The target was an oxidoreductase from Rhodobacterales, probably involved in sulfite reduction.

Target sequence: MTQIVSDFGFSPLDKVINYEFYDKASETTKAIDLPSDADLKLFVGDLNQLKIIRIDFPSFADGRGFTLAKLVRIRGFKGHLRAKGHIISDQYAMARRSGFDDVEISQDLADRQPEAEWLFRSNWKEYNFQKRVGFNKMLAINL

Starting minibinder sequence: GKMKKYLVEIWVFELDENGEVINTTVTEEEVEIEDNEEFNKIKYIVKVYKIGNYVIFIMLEEIED

Here is the predicted structure of the unmutated complex.
């Protein structure tokens, strides 16, 4: 059974949401799927008419979905942002800090990385640099 | 030029011969970068590198005062 991972652990996905691919969305669309290679410039609608945006992760080694999540939030989307696919428990904090509210995973992944491993990683707020004492190293970089 | 502060996070995932992650390390560092036209628009960027049995995420995010 597909699981939704949040700061509170696993919740089974029991509500059917009809996601429309972002390039086929209309002004009445409330839920869209974004592939990892989506170009947000191609979506011309108002992001805040959407209730949920789901971003696909085809591999744990594909970082483009994290960039998309941040760009979506920078554009002012305040709705629900969901990561779907190949995100491992070690990446949960990364997903949350990129702007995702939760992560949708297959039963196969949930079996390999049980709830406790994800809860161990749910401390994503404690990676805030302003709350960490002692790392003051300055590097001047000319690019 | 004005200096901007960034948080750099480096995530290193070590893979076994089956492609499964067996170790994860995270390093964080604050850096200052001289503000210029090419760099002044970067608020968040993620780069991924695959080197041998490692997958490395380098994440850079602008820090506000």
């Amino acid at each position: 059974m597909t699981q939704i991972v949040s700061d509170f652990g696993f919740s089974p996905l029991d509500k059917v949401i009809n996601y429309e691919f972002y390039d086929k969305a209309s002004e009445t669309t409330k839920a869209i799927d974004l592939p990892s290679d989506a170009d947000l410039k191609l979506f011309v609608g108002d992001l805040n008419q959407l209730k949920i945006i789901r971003i696909d992760f085809p591999s744990f080694a594909d970082g483009r979905g994290f960039t998309l999540a941040k760009l979506v939030r920078i554009r002012g989307f305040k709705g629900h942002l969901r990561a779907k696919g190949h995100i491992i428990s070690d990446q949960y904090a990364m997903a949350r800090r990129s702007g995702f509210d939760d992560v949708e995973i297959s039963q196969d992944l949930a079996d390999r990385q049980p709830e406790a491993e994800w809860l161990f990683r749910s401390n994503w707020k404690e990676y805030n640099f302003q709350k960490r004492v002692g790392f003051n190293k300055m590097l001047a970089i000319n690019l | 030029g004005k200096m901007k502060k960034y948080l750099v996070e480096i995530w290193v995932f070590e893979l076994d011969e089956n492609g499964e992650v067996i170790n994860t390390t995270v390093t964080e560092e604050e850096v200052e970068i001289e503000d210029n036209e090419e760099f002044n628009k970067i608020k968040y960027i993620v780069k991924v590198y695959k080197i041998g049995n490692y997958v490395i995420f380098i994440m850079l995010e602008e820090i506000e005062d």

All structures, and all verdicts on whether a change helped, harmed or maintained binding, were computed rather than measured.

The first variant changed the binder from E to F at position 29 and I to V at position 33, both in strand 2 and without stable target contacts. The modelled interface was comparable, so the starting design remained the template, the best design so far. Neither new residue engaged the target. In a shifted pose, binder V26 reached target F135, perhaps offsetting a lost salt bridge between binder E28 and target R97.

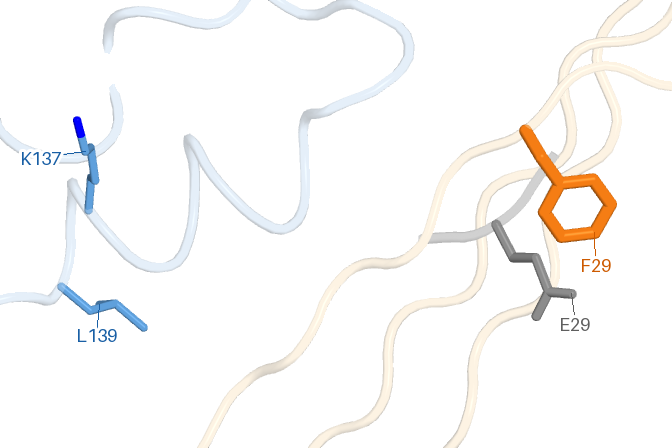
E to F at position 29, with the old side chain in gray, the new in orange, and target K137 and L139 in blue. The close-ups each come from a single predicted structure, whose polar contacts are dashed; a bond that most other predictions lack is treated as absent in the text.

N to K at loop position 18 was paired with N to S at helix position 40, where neither asparagine had a lasting target contact. The modelled interface held level. Both positions stayed unengaged, and binder E28 lost its salt bridge to target R132 at no evident cost.

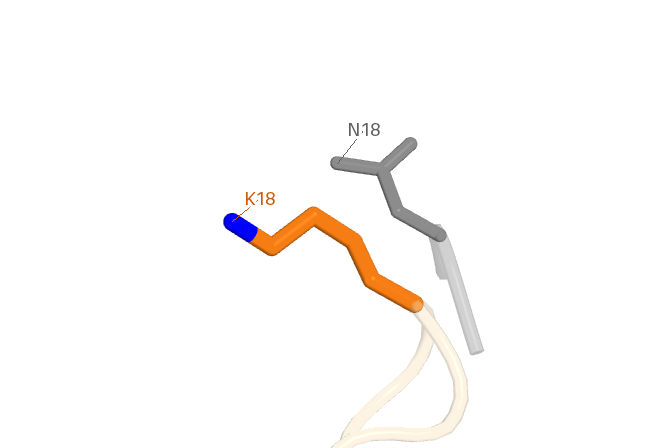
N to K at position 18, with no target residue near enough to draw.

V to Y at position 26 enlarged a strand 2 residue that had no consistent target partner. This made little difference to the modelled interface. The tyrosine only grazed target R97, Y127 and R132, probably too lightly to contribute.

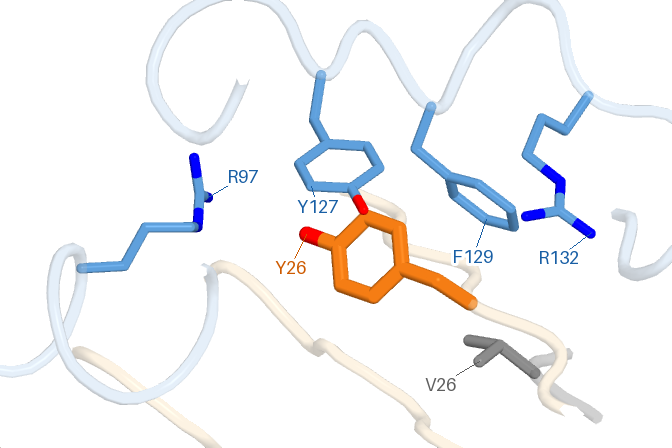
V to Y at position 26, with target R97, Y127, F129 and R132.

Another variant combined E to F at the unengaged position 29 with F to P at position 57, whose ring in strand 4 lay against target A61, F66 and M94. The modelled interface neither improved nor deteriorated appreciably. Proline retained only target M94, while binder F29 reached target F129 and binder Y44 gained target L71 and I74. That added hydrophobic packing may have compensated for the missing ring.

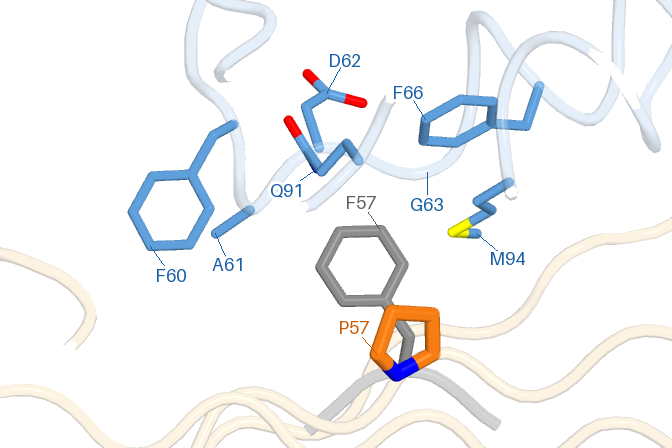
F to P at position 57, with target residues including A61, F66 and M94.

E to I at position 32 in strand 2 and N to D at loop position 36 replaced residues lacking steady target contacts. The modelled interface fared about the same, and the starting design was still the template. Neither replacement found a partner, which probably explained the indifference.

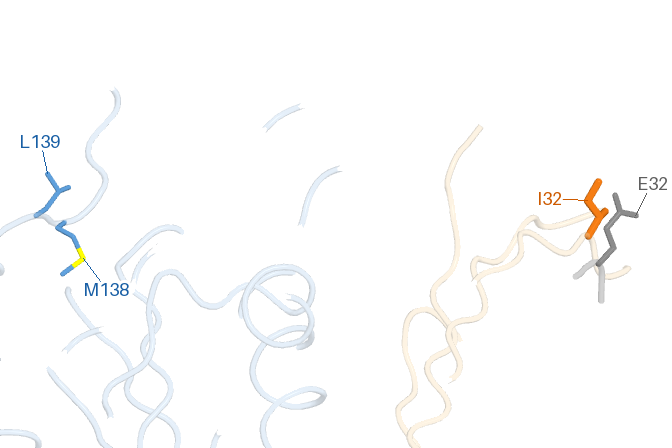
E to I at position 32, with target M138 and L139.

The next variant joined E to H at position 28, E to F at position 29 and Y to F at position 44. In strand 2, binder E28 had formed salt bridges with target R97 and R132, while its neighbour was unengaged. The binder's loop residue Y44 had rested on target T67 and K70 and hydrogen-bonded to S98. The modelled interface improved, and this variant became the template. Binder H28 now lay against target F129, whereas neither new phenylalanine held a contact. As the pose shifted, binder E9 also reached target F129, and binder I45 met target T67 and K70. This repacking may have produced the gain, but no single change could be credited.

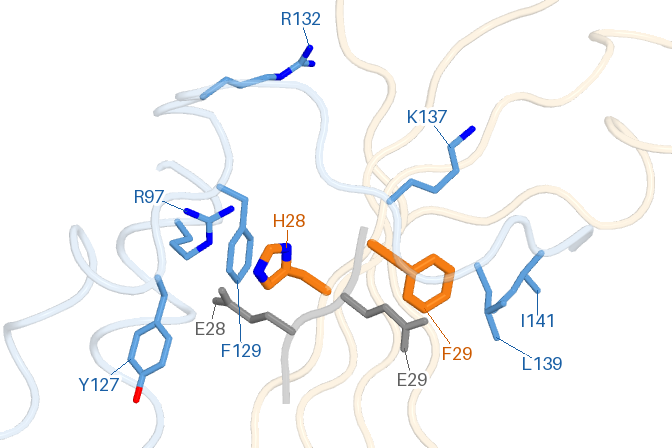
E to H at position 28 and E to F at position 29, with target residues including R97, F129 and R132.

W to A at position 11, in strand 1, removed a ring that had covered target A93 and M94, and came with I to M at the unengaged position 33. The modelled interface deteriorated. Alanine scarcely reached target M94 and binder M33 found no partner, suggesting that the loss of tryptophan's broad nonpolar surface was responsible.

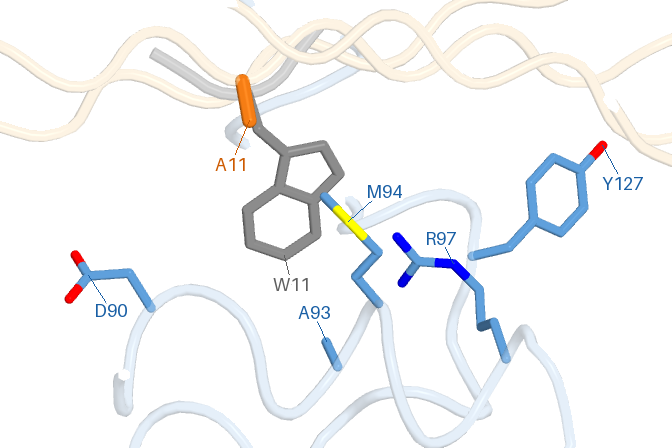
W to A at position 11, with target residues including A93 and M94.

W to L at position 11 was then combined with F to S at position 57. Both original rings had contacted target M94, the tryptophan also touching target A93 and the phenylalanine target A61 and F66. The modelled interface deteriorated sharply, and no reliable pose emerged. Removing both aromatics, one for a small polar residue, plausibly left too little to bury this hydrophobic patch.

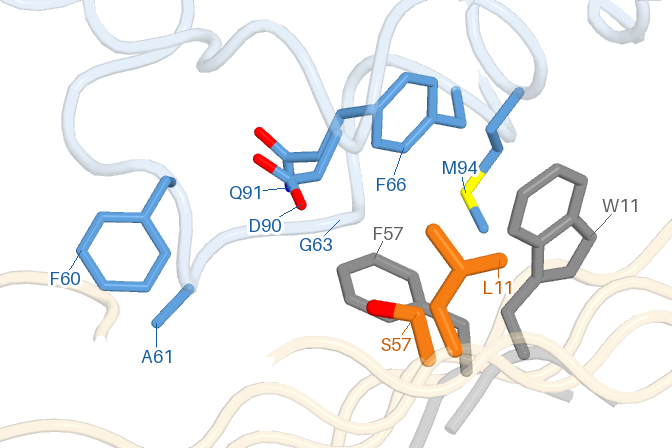
W to L at position 11 and F to S at position 57, with target residues including A61, F66 and M94.

V to I at position 26, where valine now touched target F129, accompanied I to K at position 33, which had no target partner. A large deterioration of the modelled interface followed, with no dependable pose to explain it. Isoleucine may have fitted poorly, or lysine may have disturbed the binder's own fold.

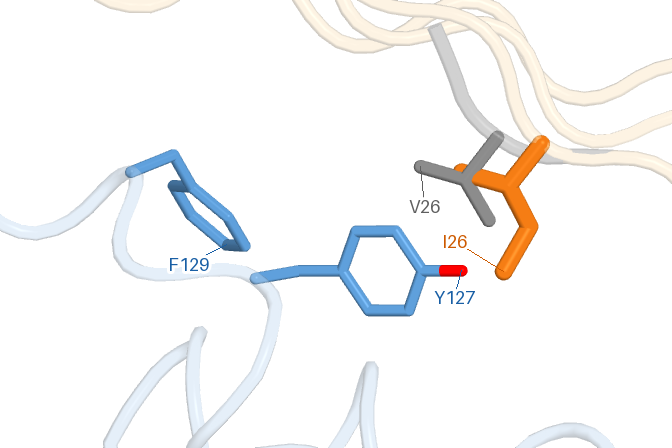
V to I at position 26, with target Y127 and F129.

V to Y at position 26 was tried alone on the current template, replacing the valine beside target F129. The modelled interface improved, and the change was carried forward. The tyrosine settled against target Y127, a favorable pairing of aromatic rings. Because the same change had been neutral in the starting design, its benefit probably depended on the pose established by the intervening changes.

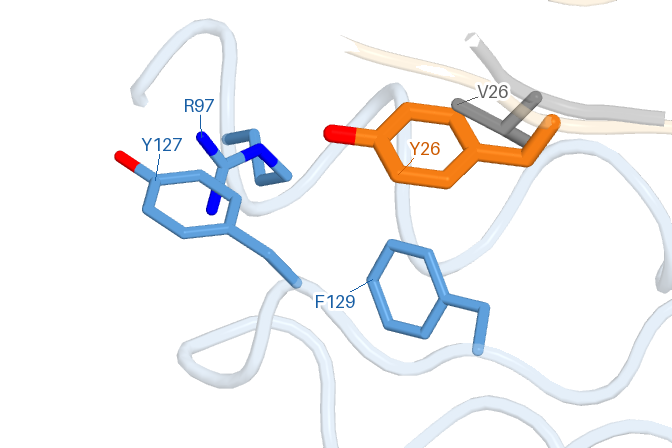
V to Y at position 26, with target R97, Y127 and F129.

E to D at position 9 shortened the strand 1 side chain that formed a salt bridge with target R97. The modelled interface deteriorated. The bridge survived and binder F44 gained contacts, but binder W11 lost target A93, and binder F13 lost target Q91 and M94. The shorter acid may have drawn the binder into a pose that loosened this aromatic packing.

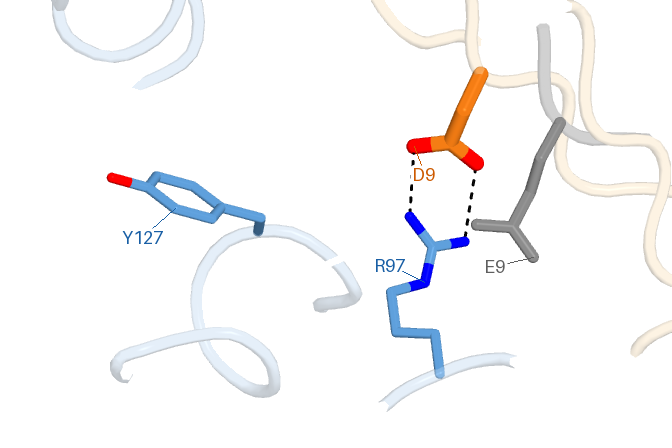
E to D at position 9, with target R97 and Y127.

E to D at position 9, opposite target R97, was next paired with I to K at loop position 45, where isoleucine had lain against target T67, K70 and L71. Together they improved the modelled interface, and both entered the template. Binder D9 kept the salt bridge, while K45 only brushed target T67. Binder Y26 gained a hydrogen bond to target R97, and binder T24 and F44 gained packing against target D90 and T67, respectively, although other contacts were lost. Since aspartate alone had been harmful, lysine evidently made the difference in this pairing, probably by repositioning the binder.

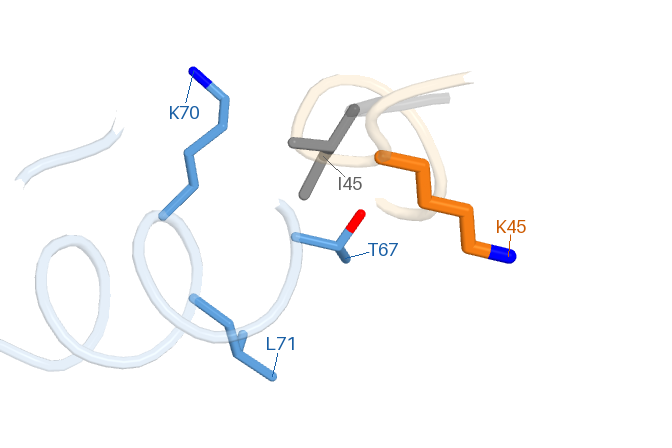
I to K at position 45, with target T67, K70 and L71.

N to K at position 18 and K to V at position 43 altered two loop residues with no persistent target contacts in this template. The modelled interface improved, and both changes were retained. The pose shifted, but neither new residue engaged the target, so the contacts did not explain the gain.

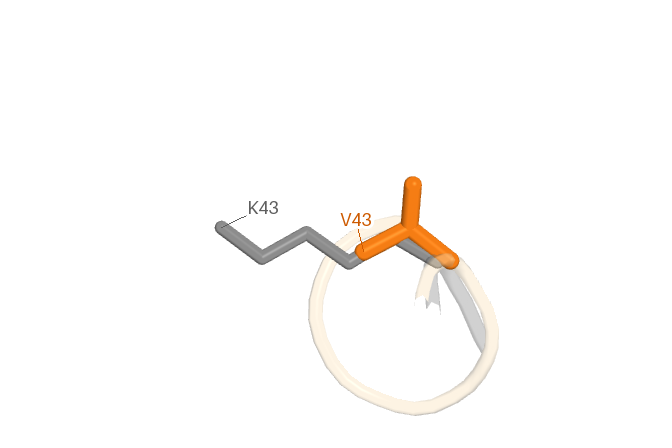
K to V at position 43, with the old binder laid onto the new pose and no target residue near enough to draw.

A further variant combined L to N at position 7, T to E at position 24 and F to Y at position 44. Binder L7 in strand 1 had skimmed target R97, binder T24 in strand 2 had hydrogen-bonded to target D90, and binder F44 had covered target T67, K70, L71 and I74. The modelled interface deteriorated markedly. The asparagine had no partner, the glutamate bridged to target R121 but sat near the negatively charged D90, and the tyrosine kept only a glancing contact with target T67. Charge repulsion and lost packing against the target helix were both plausible causes.

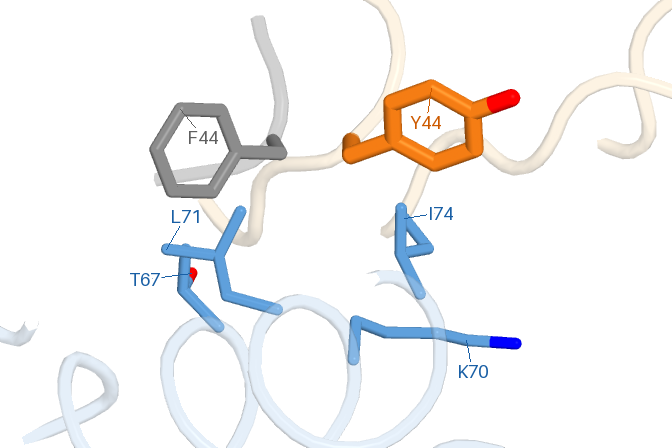
F to Y at position 44, with target T67, K70, L71 and I74.

W to V at position 11, where tryptophan rested on target M94, was tested with E to Y at position 30, an unengaged strand 2 site. The result was a severe deterioration of the modelled interface, without a credible pose. Valine was probably too small to cover the methionine. Every variant lacking this tryptophan had fared worse, although each also carried another change.

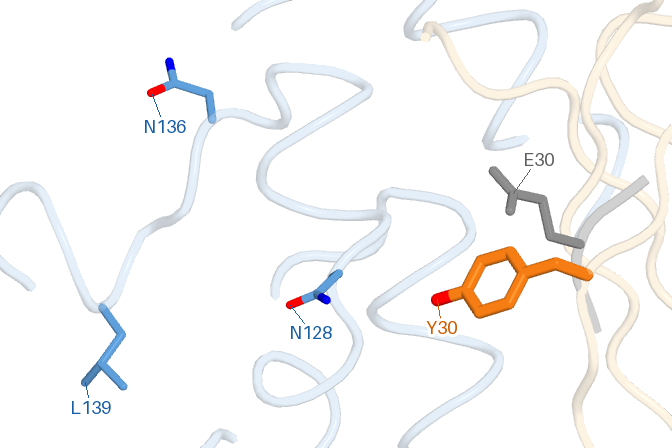
E to Y at position 30, with target N128, N136 and L139.

I to E at position 63 replaced a loop residue in marginal contact with target K131. The modelled interface deteriorated greatly. Glutamate touched that lysine just as lightly and formed no salt bridge despite its opposite charge. The contacts left the size of the loss unexplained.

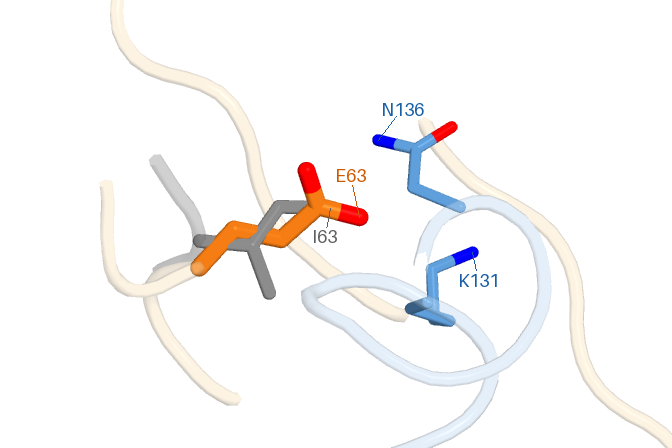
I to E at position 63, with target K131 and N136.

The best design overall was the template carrying D9, K18, Y26, H28, F29, V43, F44 and K45. Its interface was confidently modelled and greatly improved over that of the starting design.

Final sequence: GKMKKYLVDIWVFELDEKGEVINTTYTHFEVEIEDNEEFNKIVFKVKVYKIGNYVIFIMLEEIED

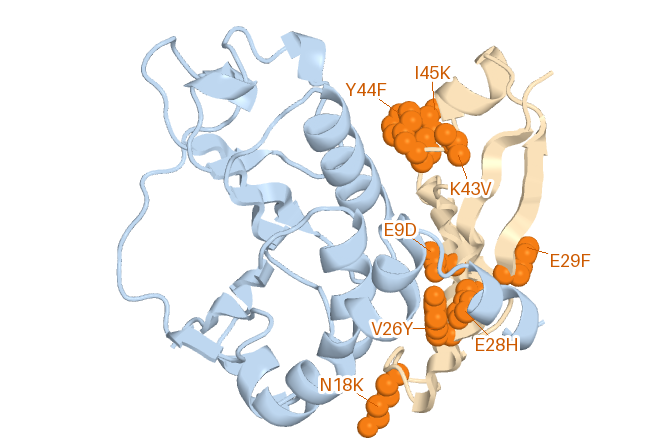
The final complex, with the target in pale blue, the binder in pale orange and side chains differing from the start as orange spheres.

The predictions favored a binder presenting a hydrophobic, aromatic sheet face. Binder W11, F13 and F57 surrounded target M94, while binder L15, V21 and V55 covered the patch formed by target F60, A61 and I88. In the final pose, binder Y26 supplied a ring for target Y127 and a hydrogen bond to target R97, binder F44 lay along the target helix from T67 to I74, and binder F29 reached target L143. Polar contacts completed the fit: acids at binder positions 9 and 61 paired with target R97, a neutral hydrogen-bonding threonine at position 24 met target D90, and the backbones of binder V46 and L60 bonded to target T67 and K70.

The predictions disfavored variants with a smaller residue at binder position 11, an acid at position 24 beside target D90, or glutamate at position 63, though only the last was tested alone. They favored tyrosine at binder position 26 only after earlier changes had moved the pose, and aspartate at position 9 only together with lysine at position 45.